Design review of a minibinder against SseB protein N-terminal domain-containing protein

The starting design was a 64-residue minibinder that laid four strands against SseB protein N-terminal domain-containing protein, of which the sequence here may be one domain.

Target: MDRDDNRKMDEGLQGNEKIEQAIRELQQAPSGEELAHTLTVVRRRMKEGGQFIVAVEPPRGDGKIQIQAIQTADGQQWWAAFTSFEEELKGSGSVMSTFLSDMEKLFTAALGTEGINGVIVNPWNRTLMMDKNLIQIVLGNQHS

Starting design: DDGLTFEASGVRPVSEVEIRDSRGRTARLLKYELTLSYRDLENDGEERTARVSFYVFLSATPAQ

Predicted structure:
């Protein structure tokens, strides 16, 4: 499908393939070294102004945006984020409203939201689940 | 910009976890735990340690 008329909007996504590659390597050979590498890649993308695609749930009548949530069996909620539209399409059986969010802003918002355990990047493919501990490490501006 | 250095130890699988979205799609993941030591030179450069987790995809179950 041709969607190249939004080249300026894609700038925040350019370079996210580095995150996708790091996740692939972590999934194929799980290790502390691969996790550390993945966190470094995510932080670098964040500092470059990198963005995630975020899908939204239908509003509940108050006009507020509710980020798509995924639940673990223990009832904890996680926000879903995607590195590319290809990844978002794998997670959707129908079109959802989406927006681009700076990685830094999304991570900061997740830390500040009770009831959200973290952010799941690419939840239906090679997934990176970032709980609040990992998010704090990547943000690097919390409690010395 | 790099600011972060890491050292990791003790990576091991500990449990399976299921995730589910609002449409009933599920996936099963294997949870790993480890101790991560790190320094953030953009802050105070103090060494910190944390118990952290990451997850590896096992399978996905189609939505009903």
């Amino acid at each position: 499908m041709d969607r190249d008329d939004n080249r300026k909007m894609d700038e925040g996504l350019q370079g996210n393939e580095k995150i996708e590659q790091a996740i692939r390597e972590l999934q194929q050979a799980p290790s502390g070294e691969e996790l550390a590498h993945t966190l470094t890649v995510v932080r670098r993308r964040m500092k470059e102004g990198g963005q995630f695609i975020v899908a939204v749930e239908p509003p509940r009548g108050d006009g507020k945006i509710q980020i798509q949530a995924i639940q673990t069996a223990d009832g904890q909620q996680w926000w879903a984020a995607f590195t590319s539209f290809e990844e978002e399409l794998k997670g959707s059986g129908s079109v959802m409203s989406t927006f681009l969010s700076d990685m830094e802003k999304l991570f900061t918002a997740a830390l500040g939201t009770e009831g959200i355990n973290g952010v799941i990047v690419n939840p239906w493919n090679r997934t990176l689940m970032m709980d609040k501990n990992l998010i704090q490490i990547v943000l690097g501006n919390q409690h010395s | 910009d790099d600011g972060l250095t890491f050292e990791a130890s003790g990576v091991r699988p500990v449990s399976e976890v299921e995730i589910r979205d609002s449409r009933g799609r599920t996936a099963r993941l294997l949870k790993y735990e480890l101790t991560l030591s790190y320094r953030d030179l953009e802050n105070d450069g103090e060494e910190r340690t944390a118990r952290v987790s990451f997850y590896v995809f096992l399978s996905a179950t189609p939505a009903q």

Binder Phe6, Leu34, Tyr38, Val52 and Phe54 covered a largely helical target surface that included Leu26, Leu35, Leu39, Leu134 and Ile137. The binder's second strand made backbone hydrogen bonds with target Gln71 and Ala73, and several binder side chains gathered around target Trp124. Binder Asp40 and Glu42 formed salt bridges at a basic patch, target Arg43 and Lys47.

All structures and outcomes here were computed, and remain plausible but untested predictions. Each variant was compared with the template, the best design up to that point, and all substitutions were in the binder.

1. The first substitution was asparagine 43 to leucine, in a loop where the asparagine grazed target Asn141. The variant was predicted to bind better and became the template. Leu43 rested against target Gly140 and Asn141, suggesting that a nonpolar side chain covered this target loop more effectively than the amide.

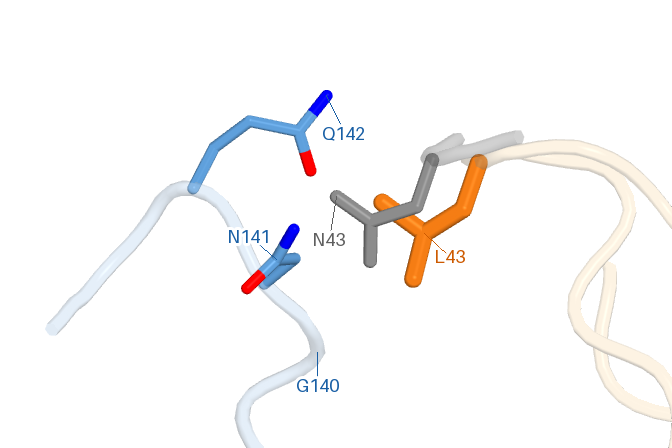
Asparagine 43 (gray) to leucine (orange), with target Gly140, Asn141 and Gln142 (blue). Here and below, any dashes link polar atoms that lie close in one sampled model; the text goes by what most predictions agree on, which may be fewer bonds.

2. Aspartate 21 to isoleucine was combined with serine 53 to phenylalanine. The aspartate lay against target Trp124, and the serine lightly touched target Met129 and Leu134. The pair was computed to be unfavorable and was dropped. Ile21 still met the tryptophan and Phe53 made only glancing contacts, while binder Ile19, Ser22 and Arg25 lost target Ile70, Glu57 and Trp124, respectively. Either substitution may have unsettled these contacts.

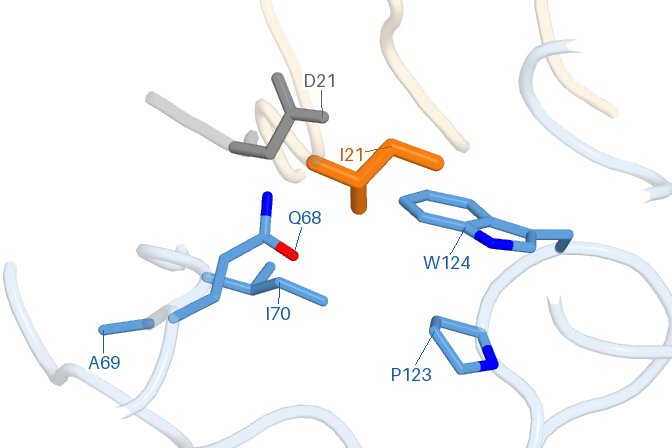
Aspartate 21 to isoleucine, with target Ile70, Pro123 and Trp124.

3. Leucine 43 to histidine altered the residue covering target Gly140 and Asn141. Predicted binding worsened, so leucine stayed. His43 retained only the glycine contact. Like the original asparagine, the polar ring probably fitted this loop less well than an aliphatic side chain.

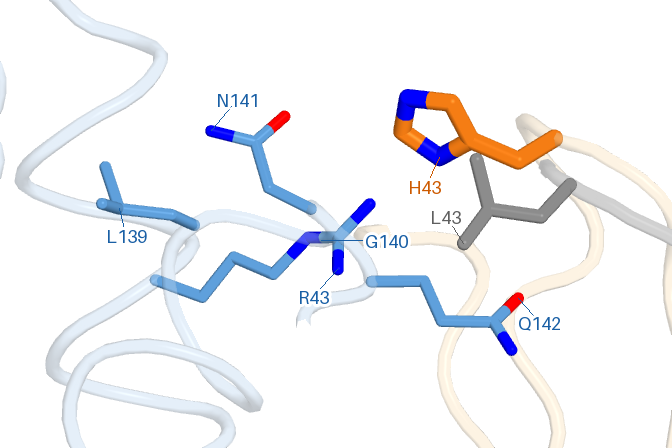
Leucine 43 to histidine, with target Gly140, Asn141 and Gln142.

4. Aspartate 40 to asparagine neutralized a third-strand residue that formed a salt bridge with target Arg43. The substitution was predicted to be damaging and was discarded. Asn40 only brushed target Arg43 and Gly140, and binder Tyr55 and Phe57 lost backbone hydrogen bonds to target Gln27, although some new packing appeared elsewhere. Because the side chain hardly changed in size, the missing charge was the likely cause.

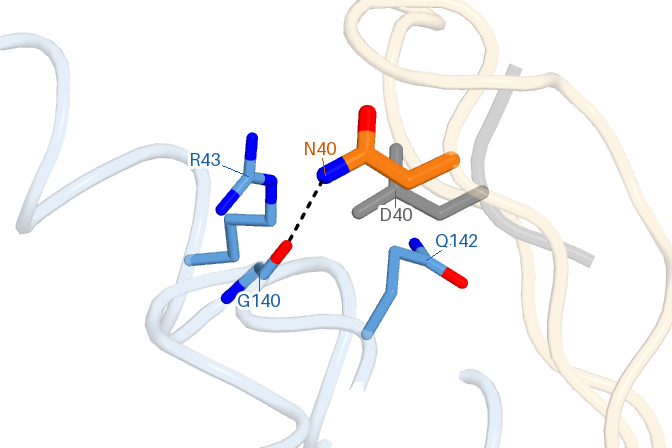
Aspartate 40 to asparagine, with target Arg43, Gly140 and Gln142.

5. The first strand received leucine 4 to arginine and alanine 8 to serine, at positions touching target Arg43 and Gly32, respectively. This variant was predicted to bind far worse and was set aside. It could not be placed reliably on the target, leaving its contacts unknown. Repulsion between binder Arg4 and target Arg43 was plausible, but neither substitution was tested alone.

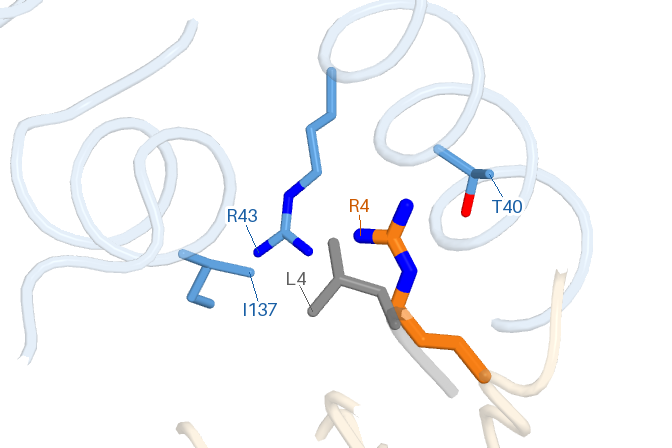
Leucine 4 to arginine, with target Thr40, Arg43 and Ile137.

6. Aspartate 2 to serine and serine 22 to arginine both fell in loops. Asp2 skimmed target Thr40, Arg43, Arg44 and Lys47, while Ser22 hydrogen-bonded to target Glu57. The combination was computed to be favorable and was carried forward. Ser2 settled against target Thr40 and Arg43, with a backbone hydrogen bond to the latter, and Arg22 formed a salt bridge with target Glu57. Binder Leu4 also reached target Ile137. A better-seated terminus, the new charge pair or both could have been responsible.

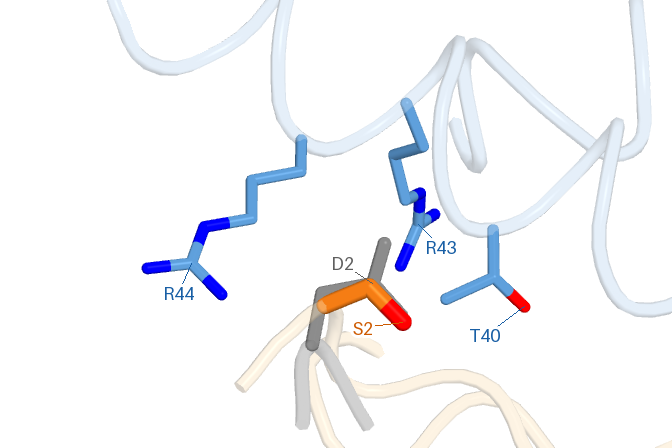
Aspartate 2 to serine, with target Thr40, Arg43 and Arg44.

7. Arginine 22 to histidine came with tyrosine 32 to isoleucine. The arginine paired with target Glu57, and the tyrosine leaned on target Pro30. Binding was predicted to be far worse, and the template stood. Both replacements made only faint contact with those partners, and binder Leu4 lost target Ile137. Shorter reach may have mattered at either site.

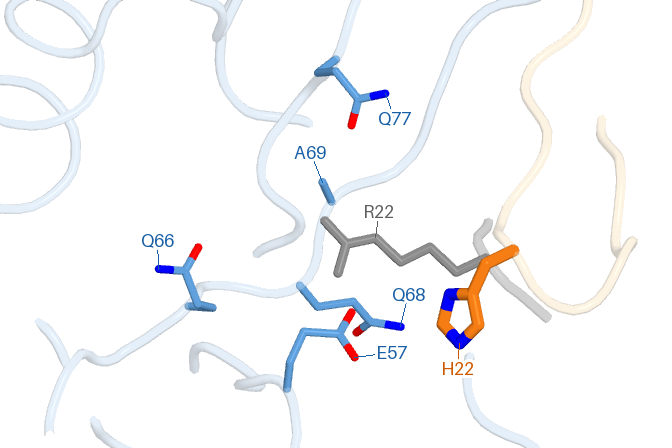
Arginine 22 to histidine, with target Glu57 and Gln68.

8. Phenylalanine 57 to leucine changed a fourth-strand residue that contacted target Trp124 and made a backbone hydrogen bond to target Gln27. Predicted to be advantageous, it entered the template. Leu57 lay against target Asn125 instead, while binder Ala60 reached target Trp124 and binder Ile19 gained target Ile120. The smaller side chain may have let the surrounding strands settle closer.

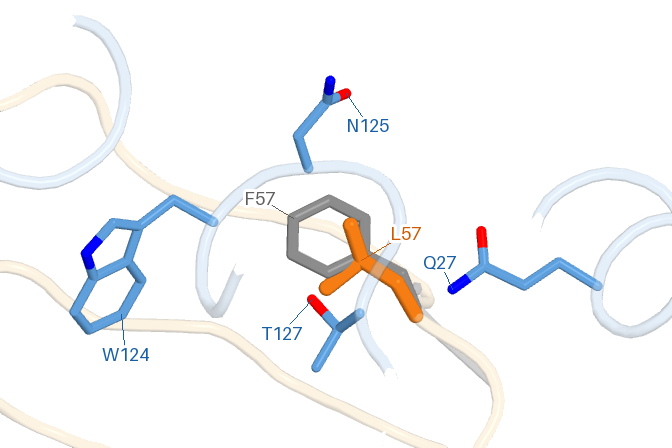
Phenylalanine 57 to leucine, with target Gln27, Trp124 and Asn125.

9. Phenylalanine 6 to histidine was paired with arginine 23 to alanine. Phe6 sat among target Ala36, Leu39 and Ile137, and Arg23 hydrogen-bonded to the backbone of target Ser92. The variant was predicted to bind worse and was not kept. Neither new residue held a consistent contact, and binder Ser2 lost its hold on target Thr40 and Arg43. Uncovering the hydrophobic patch probably contributed, though the effects were not separated.

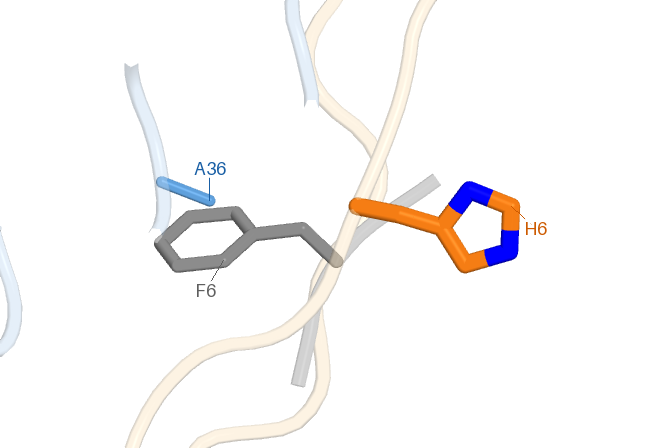
Phenylalanine 6 to histidine, with target Ala36 and the old binder overlaid on the new pose.

10. Phenylalanine 6 to glutamate changed only the residue facing target Ala36, Leu39 and Ile137. It was computed to be unfavorable, and phenylalanine remained. Glu6 found no lasting partner, binder Ser2 lost target Arg43, and binder Leu34 lost target Leu35. As with histidine, a polar group appeared ill suited to this nonpolar patch.

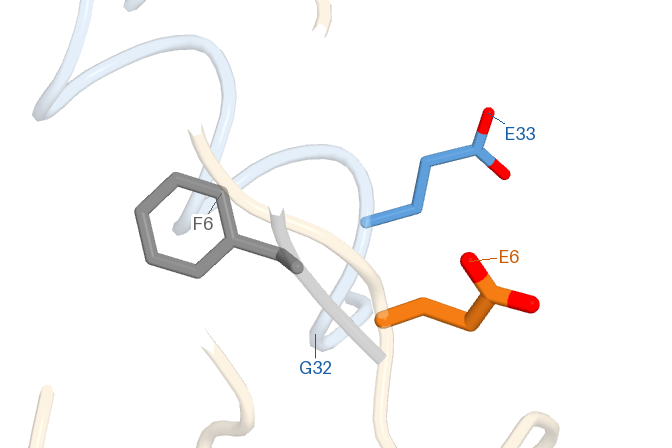
Phenylalanine 6 to glutamate, with target Gly32 and Glu33 and the old binder overlaid on the new pose.

11. Threonine 26 to serine removed a methyl group from a third-strand residue at the fringe of target Trp124. The substitution was predicted to be tolerated, with no clear gain, and was not adopted. Ser26 made the same marginal contact, so the methyl probably contributed little.

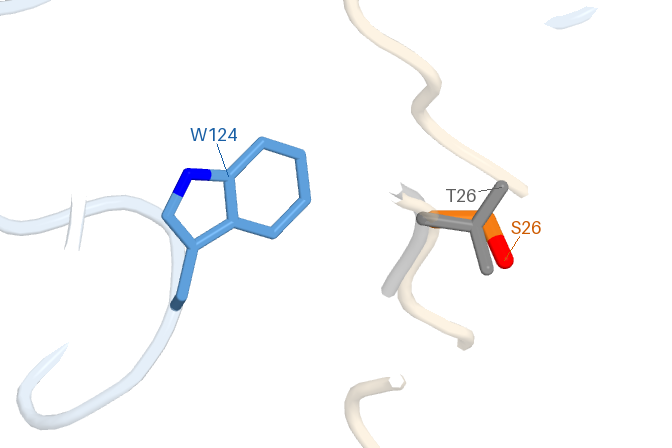
Threonine 26 to serine, with target Trp124.

12. Tyrosine 32 to arginine replaced the ring resting on target Pro30. Predicted binding was about the same, and the template kept tyrosine. Arg32 maintained the proline contact, and binder Glu42 gained a salt bridge with target Arg43. Arginine's long chain apparently stood in for the ring, reaching a surface that isoleucine had only grazed in variant 7.

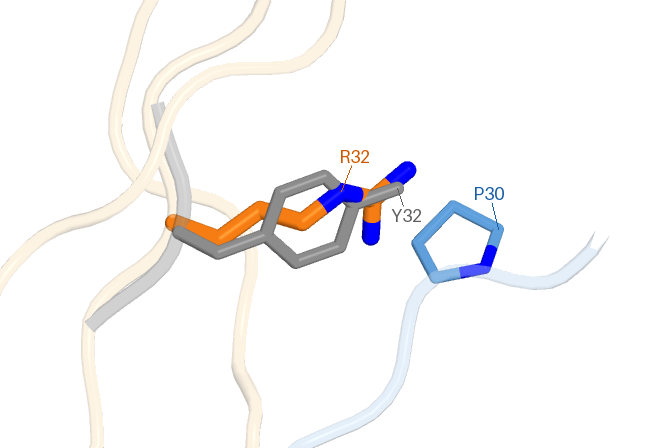
Tyrosine 32 to arginine, with target Pro30.

13. Alanine 60 to valine enlarged a fourth-strand residue touching target Trp124. The variant was predicted to bind better and became the template. Val60 kept the same partner, while binder Arg51 lost a backbone hydrogen bond to target Asn133. The contacts alone did not explain the gain, although valine may have covered more of the indole ring.

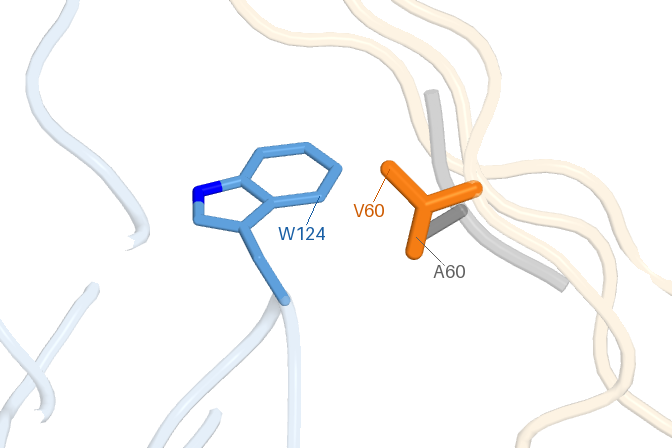
Alanine 60 to valine, with target Trp124.

14. Valine 11 to arginine altered a loop residue lying against target Ser31. This was predicted to be damaging, so valine was retained. Arg11 only skimmed target Pro30, while binder Phe6 lost target Thr40 and binder Leu34 lost target Leu35. The long, charged side chain may have shifted the binder on the neighboring helix.

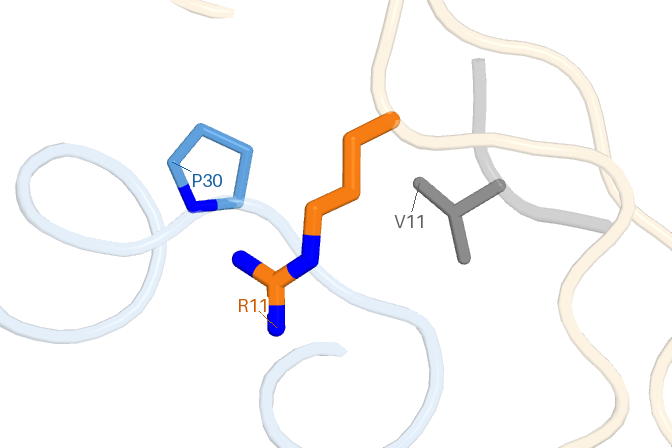
Valine 11 to arginine, with target Pro30 and the old binder overlaid on the new pose.

15. Alanine 8 to proline accompanied alanine 50 to glutamate. Ala8 touched target Gly32, whereas Ala50 had no regular target partner. Together they were computed to be favorable, and both were kept. Pro8 spanned target Gly32 and Glu33, and Glu50 brushed target Asn133, though binder Phe6 and Val11 lost target Thr40 and Ser31, respectively. Proline's broader contact and rigidity offered one explanation, but a contribution from the glutamate could not be excluded.

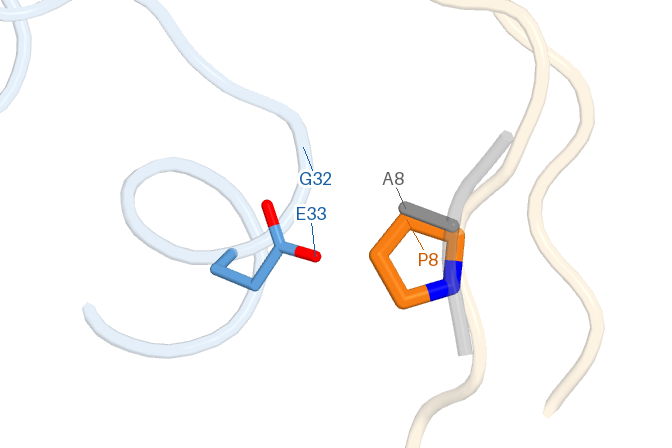
Alanine 8 to proline, with target Gly32 and Glu33.

16. Arginine 23 to threonine was made alongside arginine 51 to histidine. Arg23 now hydrogen-bonded to target Ser94, and Arg51 lightly touched target Asn133. The pair was predicted to be roughly neutral and was not taken forward. Thr23 merely grazed target Gly93, while His51 made a backbone hydrogen bond to target Asn133. The changes may have offset each other, or both may have mattered little.

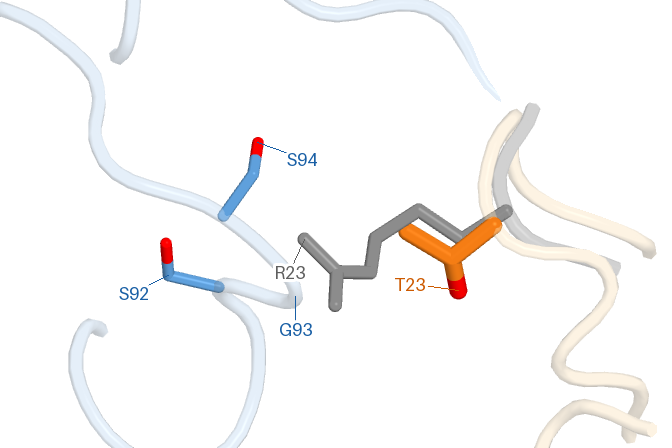
Arginine 23 to threonine, with target Ser92, Gly93 and Ser94.

17. Arginine 20 to asparagine changed a second-strand residue whose backbone paired with that of target Gln71. Computed binding was essentially unchanged, and arginine stayed. Asn20 preserved the hydrogen bond, and binder Ile19 gained target Thr72. A contact between main chains presumably depended little on the side chain.

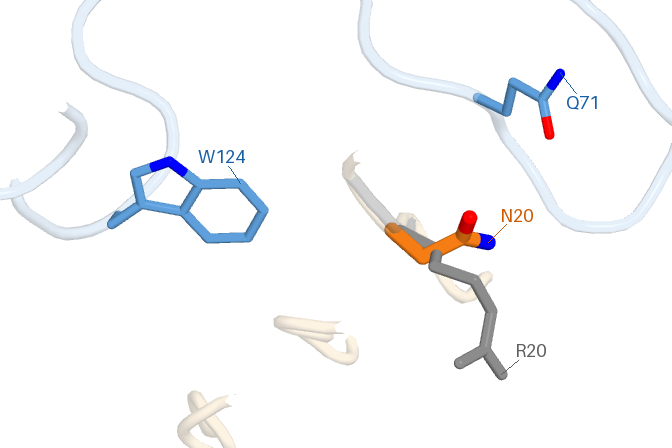
Arginine 20 to asparagine, with target Gln71 and Trp124.

18. Leucine 29 to isoleucine moved the branch point of a third-strand side chain resting on target Met129. The variant was predicted to bind worse and was dropped. Ile29 still met the methionine, but binder Ile19 lost target Ile120 and Met129 while gaining target Thr72. Branching nearer the backbone may have nudged that neighbor away from its hydrophobic partners.

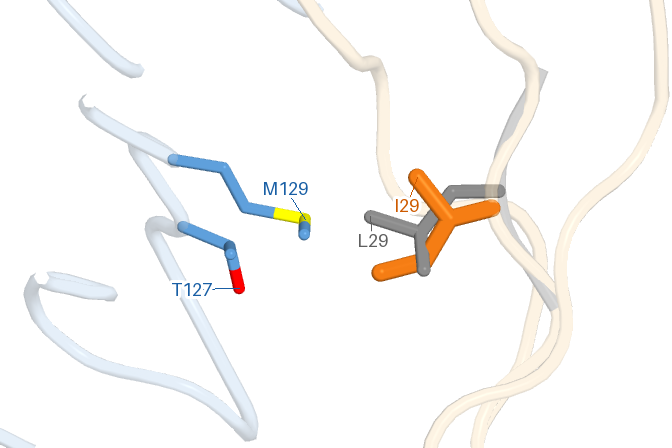
Leucine 29 to isoleucine, with target Thr127 and Met129.

The best design was variant 15, which carried Ser2, Pro8, Arg22, Leu43, Glu50, Leu57 and Val60. It was predicted to bind far better than the starting design, with a confidently modelled interface.

Final design: DSGLTFEPSGVRPVSEVEIRDRRGRTARLLKYELTLSYRDLELDGEERTERVSFYVLLSVTPAQ

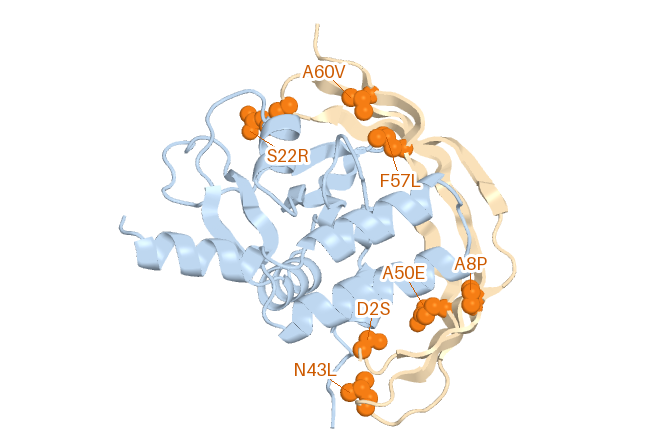
The final complex, with the target pale blue, the binder pale orange and side chains that differ from the start as orange spheres.

The predictions favored nonpolar cover over the target's helices. In the final model, binder Phe6 sat on target Ala36, Leu39 and Ile137, accompanied by binder Leu34, Tyr38, Val52 and Phe54, which were never varied. Around target Trp124, Asn125 and Met129, the favored binder had aliphatic Ile19, Leu29, Leu57 and Val60, and shape appeared to matter as well as hydrophobicity. Binder positions 18 and 20 supplied backbone pairing, position 32 accepted a long side chain reaching target Pro30, and position 43 favored leucine.

At the target's basic patch, the predictions favored a negative charge at binder position 40. Binder Ser2 with Arg22, and Pro8 with Glu50, were supported only as pairs, and the salt bridge from Arg22 was uncertain, since the final model instead placed it near the like charge of target Arg60. The predictions argued against polar residues at binder positions 6 and 43, arginine at 11, isoleucine at 29 and a neutral amide at 40. They also disfavored binder Ile21 with Phe53 and, most strongly, Arg4 with Ser8 and His22 with Ile32.